Side-chain replacements in a nanobody against an Onchocercidae BHLH domain-containing protein

The target is a BHLH domain-containing protein from Onchocercidae.

Target sequence, possibly one domain of the protein: MLRAEAEKSDSEQGKVLTKKANKPLMERKRRARINKCLLEMRQMLVDDNRNGSPNYSKWEKADILEMSVDYIRQLKRRIAVNSKAKQPFSLPYFVDGFSNCVREMQNYTLLEKWSADMREYNSRLTSHLTARLQLFLNEPIMKVTVKQQ

Starting nanobody, numbered sequentially along the chain: QVQLVESGGSLVQPGGSLRLSCAASGRGVIIETVGWFRQAPGKEREFVAAIRLSRGYTNYADSAKGRFTLSRDNTKNTVYLQMNSLKPDDTAVYYCAAIAYDLNSPLGINKEYWGQGTQVTVSS

The predicted pose of the binder on its target:
Amino acid sequence: MLRAEAEKSDSEQGKVLTKKANKPLMERKRRARINKCLLEMRQMLVDDNRNGSPNYSKWEKADILEMSVDYIRQLKRRIAVNSKAKQPFSLPYFVDGFSNCVREMQNYTLLEKWSADMREYNSRLTSHLTARLQLFLNEPIMKVTVKQQ
Amino acid sequence: QVQLVESGGSLVQPGGSLRLSCAASGRGVIIETVGWFRQAPGKEREFVAAIRLSRGYTNYADSAKGRFTLSRDNTKNTVYLQMNSLKPDDTAVYYCAAIAYDLNSPLGINKEYWGQGTQVTVSS
């Protein structure tokens, strides 16, 4: 433990204490930098994740970190998939493909001999997929990708 | 808004015939598939017949094959179910259902619509 950069100003009531005082100050600066990053991460998660999570003021540091890790993992999986494609990702083409799949599932419920329960299940499933597409389109990485194209 | 209106249900004797109509009303929609379903008292709703309008593909329940025929009038957004050789077991409320593309849908996803039903009664 060393530090010589004392508060050479008047706090020198004991040079031994001066060395100890520098260490706590550096720790406070580190904590402040960490807290600033956490605040920015929370802000980015809130701005782009409008999924109906209304009580942001109660998110603790661990919650922010866990959500950030999960989000980064999700983004890395998407990037890895896209980098293996021979052509750039096209959001309009993706939306068309996704929507066509949902439309075919909807049409299928009326074309075949399914029980009423199975048709109702498929209707809930297609509604769920539609909602997931909307959430996907509102994610931060999708907004950045669309703007760069 | 899309509304489906069934018509043509009535009381008929065994061996008789009826023609049901399913008319879609509403601006800004394209009907892709129409199905007929029926529900007898105390039973679950069951599939009767369906047609995919763009391809003319039809499918019939076994109980309907040879007796019921789907047809369409694309100029009127109307599908018809011609029911011949009716039996007492055909007594039910008949429902029309449709899958339609709403031109105002931001995602291009279809919606499912149901009519309120028309009563068919076959009894001597």
């Amino acid at each position: 433990m060393l530090r010589a950069e004392a508060e050479k100003s008047d706090s020198e009531q004991g040079k031994v204490l001066t060395k100890k005082a520098n260490k706590p100050l550096m720790e406070r600066k580190r904590r402040a930098r960490i807290n600033k990053c956490l605040l920015e991460m929370r802000q980015m998660l809130v701005d782009d994740n409008r999924n109906g999570s209304p009580n942001y003021s109660k998110w603790e540091k661990a919650d922010i970190l866990e959500m950030s890790v999960d989000y980064i993992r999700q983004l890395k999986r998407r990037i890895a998939v896209n980098s293996k494609a021979k052509q750039p990702f096209s959001l309009p083409y993706f939306v068309d493909g996704f929507s066509n799949c949902v439309r075919e599932m909807q049409n299928y419920t009326l074309l075949e001999k399914w029980s009423a329960d199975m048709r109702e299940y498929n209707s809930r499933l297609t509604s769920h997929l539609t909602a997931r597409l909307q959430l996907f389109l509102n994610e931060p990485i999708m907004k950045v990708t669309v703007k760069q194209q | 808004q899309v509304q489906l209106v069934e018509s043509g249900g009535s009381l008929v004797q065994p061996g008789g015939s009826l023609r049901l109509s399913c008319a879609a009303s509403g601006r800004g929609v394209i009907i892709e598939t129409v199905g007929w379903f029926r529900q007898a008292p105390g039973k679950e709703r069951e599939f009767v017949a369906a047609i995919r309008l763009s391809r003319g593909y039809t499918n019939y329940a076994d109980s309907a094959k040879g007796r019921f025929t789907l047809s369409r009038d694309n100029t009127k957004n109307t599908v018809y179910l011609q029911m011949n050789s009716l039996k007492p077991d055909d007594t039910a409320v008949y429902y029309c259902a449709a899958i339609a593309y709403d031109l105002n849908s931001p995602l291009g996803i279809n919606k499912e619509y149901w009519g309120q039903g028309t009563q068919v009664t076959v009894s001597s």

All structures here are modeled, so every effect on binding is a prediction rather than a measurement.

The first variant changes Arg52 to Asp in the binder's CDR2, and predicted binding is reduced. The replacement shortens the side chain and reverses its charge. Neither design has a reliable placement on the target, so no contact explains the loss. The starting nanobody remains the parent sequence, the best design so far and the basis for the next variant.

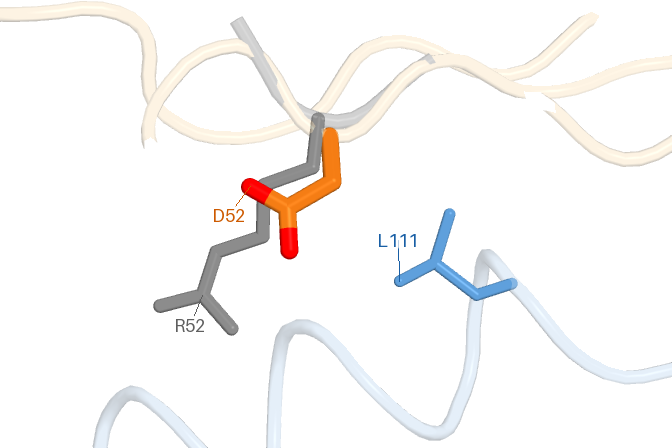
Arg52 to Asp near target Leu111, overlaid in the variant's pose, with the old side chain gray, the new one orange and the target blue. Each close-up shows one of several predicted models, with close polar atoms joined by dashes; a bond that most other predictions lack is treated as absent in the text.

Thr33 to Val in CDR1, paired with Ile109 to Val in CDR3, comes out behind in the prediction. One replacement exchanges a hydroxyl for a methyl group, and the other trims a carbon from a branched side chain. The binding mode stays uncertain, and the pair is set aside.

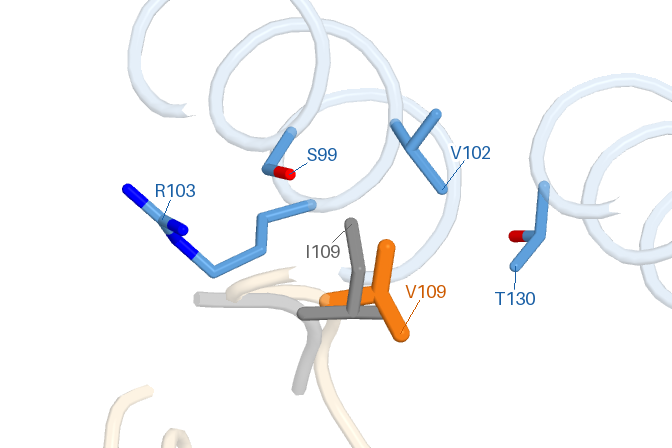
Ile109 to Val in the variant's pose, with target Ser99, Val102, Arg103 and Thr130.

With Thr33 to Ile alone, computed binding goes down. Isoleucine keeps the branching of threonine but is larger and nonpolar. Added hydrophobic surface here is not enough to give the nanobody a defined site.

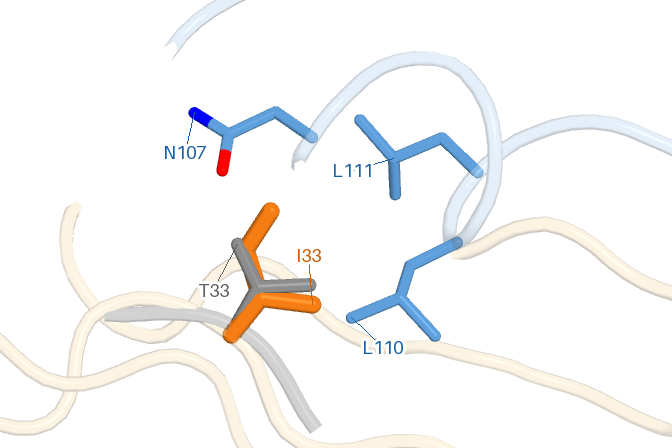
Thr33 to Ile in the variant's pose, beside target Asn107, Leu110 and Leu111.

Combining Asn59 to His in CDR2 with Gly108 to Thr in CDR3 reduces predicted binding. Histidine puts a ring in place of an amide, and threonine restricts a flexible backbone position. Without a dependable complex, the cause remains open.

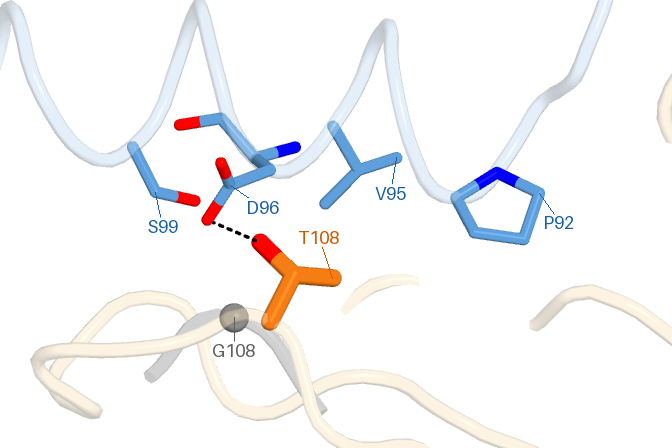
Gly108 to Thr in the variant's pose, with target Pro92, Val95, Asp96 and Ser99.

The next variant carries Thr33 to Met in CDR1 and Lys111 to Leu in CDR3, and it falls behind in the prediction. Both replacements trade polar groups for hydrophobic ones, but the model again settles on no clear interface.

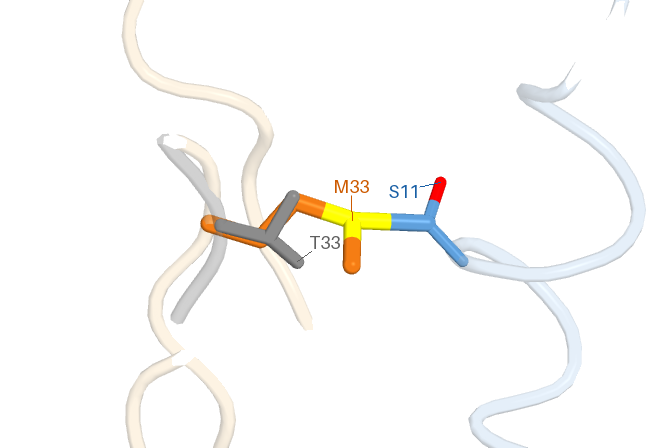
Thr33 to Met in the variant's pose, near target Ser11.

When Gly35 to Ile in CDR1 accompanies Leu107 to Gln in CDR3, computed binding drops. The first adds bulk where there was no side chain, and the second makes a nonpolar position polar. The placement is too uncertain to implicate either.

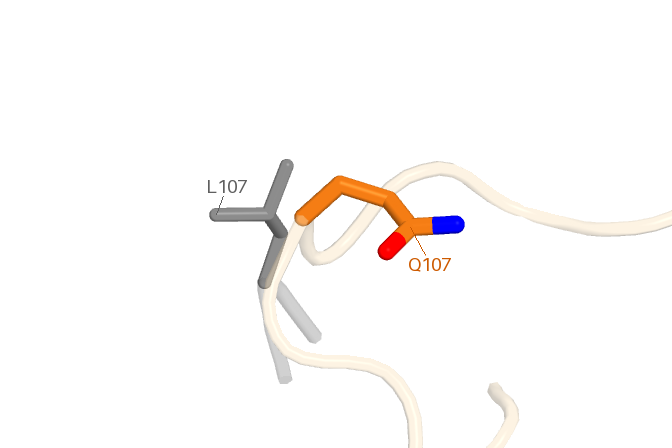
Leu107 to Gln in the variant's pose, with no target residue near enough to draw.

Glu32 to Met in CDR1, Ile51 to Ser in CDR2, and Ile99 to Gln and Asn110 to Gln in CDR3 together reduce predicted binding. Charge, size or polarity changes in each loop, with no trustworthy contacts to separate the effects.

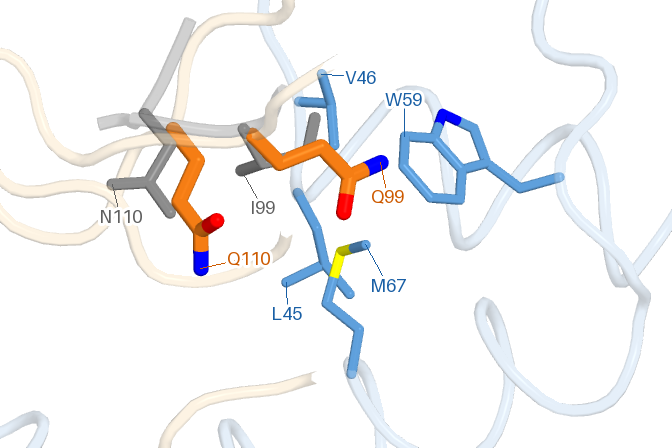
Asn110 to Gln and Ile99 to Gln in the variant's pose, with target Leu45, Val46, Trp59 and Met67.

Asn59 to Asp in CDR2 with Ile99 to Met in CDR3 also comes out behind in the prediction. An added negative charge and a more flexible hydrophobic side chain leave the binding mode unresolved. The parent sequence is still the starting nanobody.

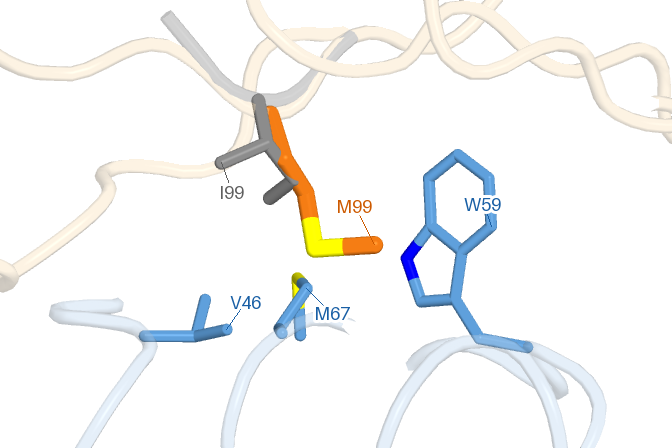
Ile99 to Met in the variant's pose, with target Val46, Trp59 and Met67.

With Arg52 to Tyr in CDR2 and Ile99 to Asn in CDR3, predicted binding is improved. The nanobody now takes a defined position against a helical surface. Its Tyr52 hydrogen-bonds to target Glu104 and rests against that residue and target Leu111, a mixed patch suited to a ring bearing a hydroxyl. Binder Asn99 hydrogen-bonds to the target's Gln106 backbone and to Asn107, while touching Leu110. Isoleucine's side chain cannot form such bonds. Either replacement could drive the gain, and both enter the parent sequence.

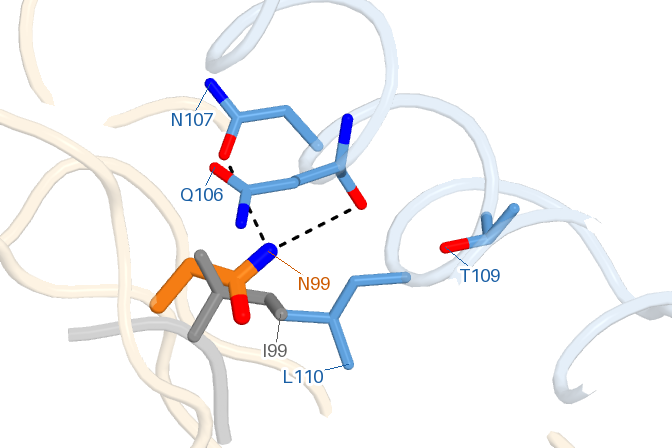
Ile99 to Asn among target Gln106, Asn107, Thr109 and Leu110.

Gly108 to Arg, a single replacement in CDR3, sends computed binding up sharply. Both residues make a backbone hydrogen bond to target Arg103, so direct contacts do not explain the gain. Binder Glu32 even comes close to the like charge of target Glu104. One possibility is that replacing glycine steadies the loop, although threonine here brought no gain in an earlier pair on the starting sequence. Arg108 is kept.

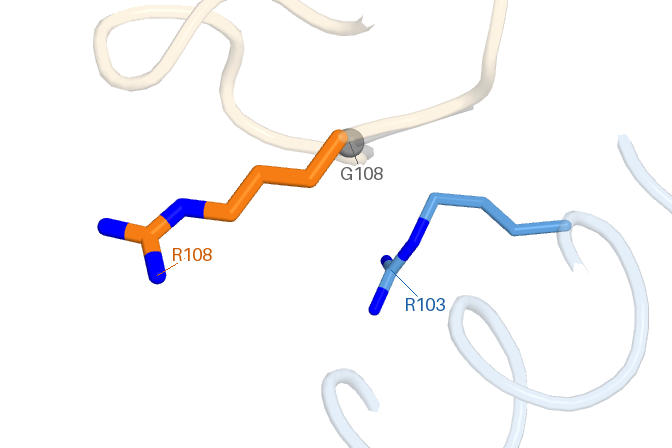
Gly108 to Arg beside target Arg103.

Leu107 to Ile and Ile109 to Val, both in CDR3, put the next variant far behind in the prediction. In the parent sequence, Leu107 lies against target Leu133 and makes a backbone hydrogen bond to target Ser99, while binder Ile109 touches target Ser99 and Val102. The variant can no longer be placed reliably. This suggests that the loop is sensitive to small changes of shape in this background, and the parent sequence stands.

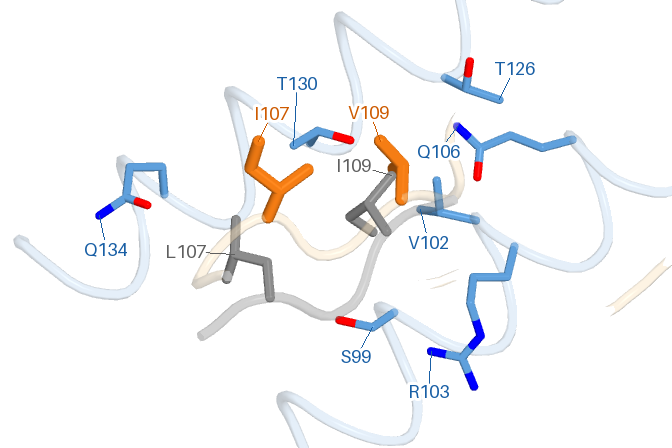
Leu107 to Ile and Ile109 to Val laid onto the parent's pose, with target Ser99, Val102, Thr130 and Gln134.

Thr33 to Asn in CDR1 with Leu107 to Phe in CDR3 greatly reduces predicted binding. Asn33 keeps threonine's hydrogen bond to target Asn107, but its packing moves from target Asn107 and Leu111 to Leu110. Phe107 retains leucine's contacts and also reaches target Gln134 and Leu137. Meanwhile the nanobody shifts, bringing its Phe37 against target Arg119. Its Glu32 leaves target Arg103 and Glu104, and its Asn59 loses a hydrogen bond to target Glu112. The displacement may cost more than the extra packing returns, and neither replacement is retained.

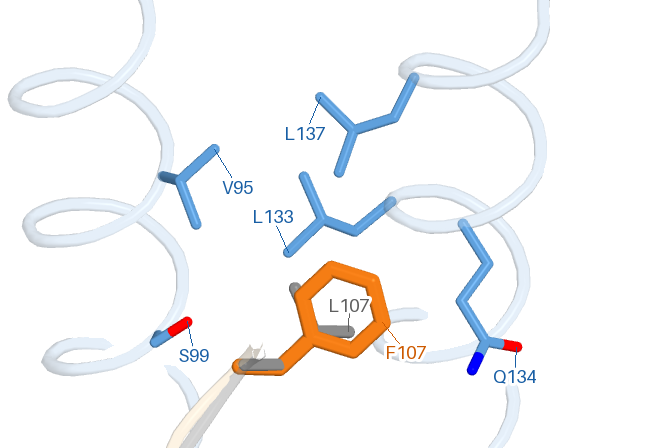
Leu107 to Phe in the variant's pose, with target Val95, Ser99, Leu133, Gln134 and Leu137.

Tyr52 to Asn in CDR2 joins Tyr101 to Asp, Leu107 to Gln and Ile109 to Asn in CDR3, and computed binding falls steeply. In the parent sequence, the two tyrosines cover target Glu104, Leu111 and Arg103, and the two aliphatic residues cover target Leu133, Ser99 and Val102. With polar or charged side chains at all four positions, no dependable complex remains. Lost aromatic and hydrophobic packing is a likely cause, though no single position can be blamed. The parent sequence is unchanged.

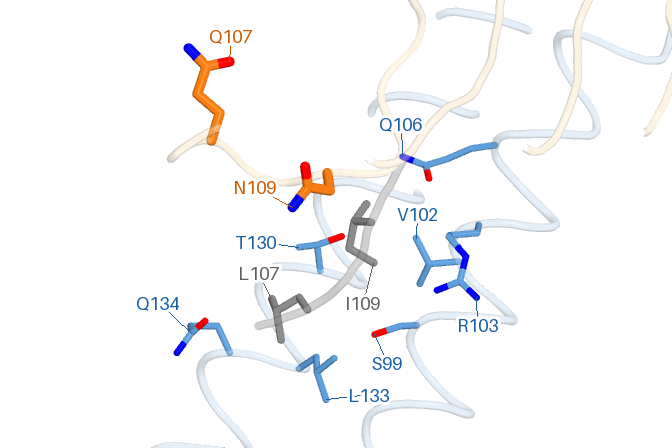
Leu107 to Gln and Ile109 to Asn laid onto the parent's pose, with target Ser99, Val102, Thr130 and Leu133.

Thr33 to Val in CDR1 with Pro106 to Arg in CDR3 comes out ahead in the prediction. Val33 gives up the hydrogen bond to target Asn107 but still touches that residue and Leu111, and adds target Leu110. Binder Pro106 only grazed target Val95, whereas Arg106 lies against target Leu137. Binder Tyr57 also gains contact with target Leu111. Fuller coverage of these leucines plausibly helps. However, variants with Val, Ile or Met at position 33 fell behind the starting sequence, so any benefit there probably requires an established interface. Both replacements join the parent sequence.

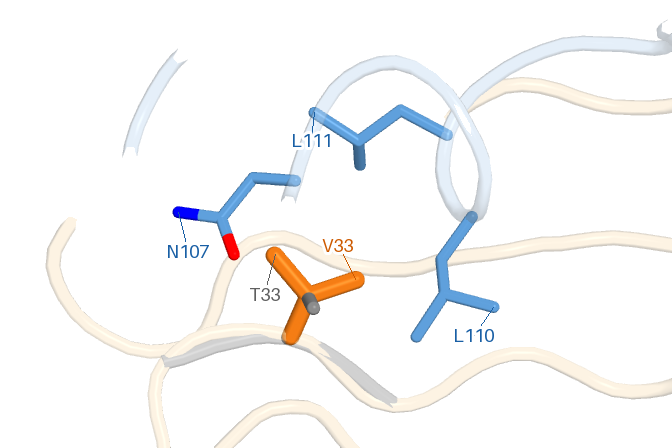
Thr33 to Val in the variant's pose, with target Asn107, Leu110 and Leu111.

With Leu103 to Pro, Leu107 to Ile, Ile109 to Val and Lys111 to Ile, all in CDR3, computed binding goes up. Binder Ile107 adds target Leu137 to the Leu133 and Gln134 that leucine touched. Binder Val109 keeps target Ser99 and Val102 and adds Thr130. Binder Ile111 meets target Lys147, where lysine had no lasting partner, while binder position 103 has none before or after. Elsewhere, binder Ala97 gains contact with target Leu110, and binder Arg108 forms a salt bridge with target Asp96. All four replacements are kept. The same pair at 107 and 109 fared very poorly earlier, so its effect appears to depend on one or more of the binder's Val33, Arg106, Pro103 and Ile111.

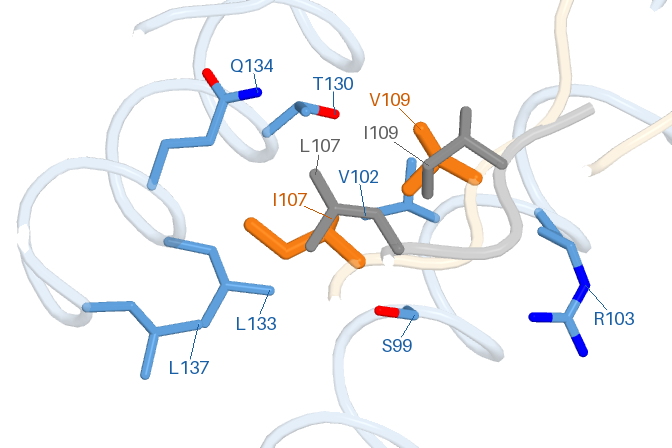
Leu107 to Ile and Ile109 to Val with target Ser99, Val102, Thr130, Leu133, Gln134 and Leu137.

This last variant is the best overall, far ahead of the start in predicted binding and with a confidently modeled interface. It carries Val33, Tyr52, Asn99, Pro103, Arg106, Ile107, Arg108, Val109 and Ile111.

Final sequence: QVQLVESGGSLVQPGGSLRLSCAASGRGVIIEVVGWFRQAPGKEREFVAAIYLSRGYTNYADSAKGRFTLSRDNTKNTVYLQMNSLKPDDTAVYYCAANAYDPNSRIRVNIEYWGQGTQVTVSS

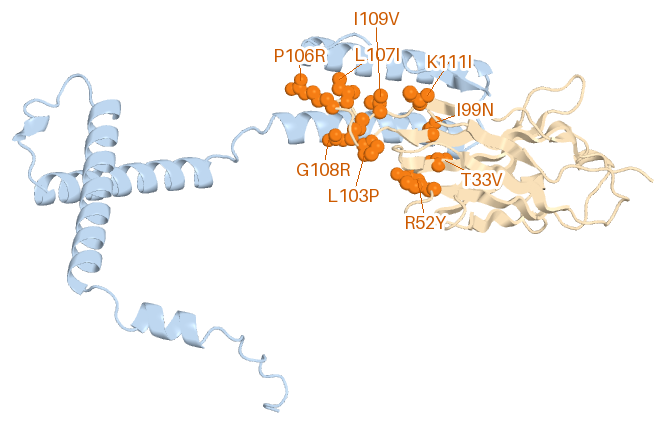
The whole final complex, with the target pale blue, the binder pale orange and side chains that differ from the start as orange spheres.

The predictions favor a binder that covers the target's hydrophobic helical surface while pairing with the polar groups along it. Target Leu110 and Leu111 take nonpolar side chains, here the binder's Val33, Phe37, Phe47, Ala50 and Ala97. Beside them, the model favors an aromatic hydroxyl at binder position 52 for target Glu104, and small amides at 99 and 110 for target Gln106 and Asn107. Aliphatic residues at binder positions 107 and 109 suit target Val102, Leu133 and Leu137.

Arginine at binder position 108 is the only predicted gain traced to a single replacement, and in the final model it pairs with target Asp96. Further salt bridges join binder Arg106, Glu32 and Glu112 to target Glu139, Arg103 and Arg119, respectively, and the backbones of binder Glu112 and Trp114 hydrogen-bond to that of target Lys147. The predictions disfavor aspartate at binder position 52 in the starting sequence, glycine at 108, Asn33 combined with Phe107, and removing the nonpolar surface at 52, 101, 107 and 109 together. Even conservative replacements at 33, 107 and 109 are favored only in a suitable surrounding sequence.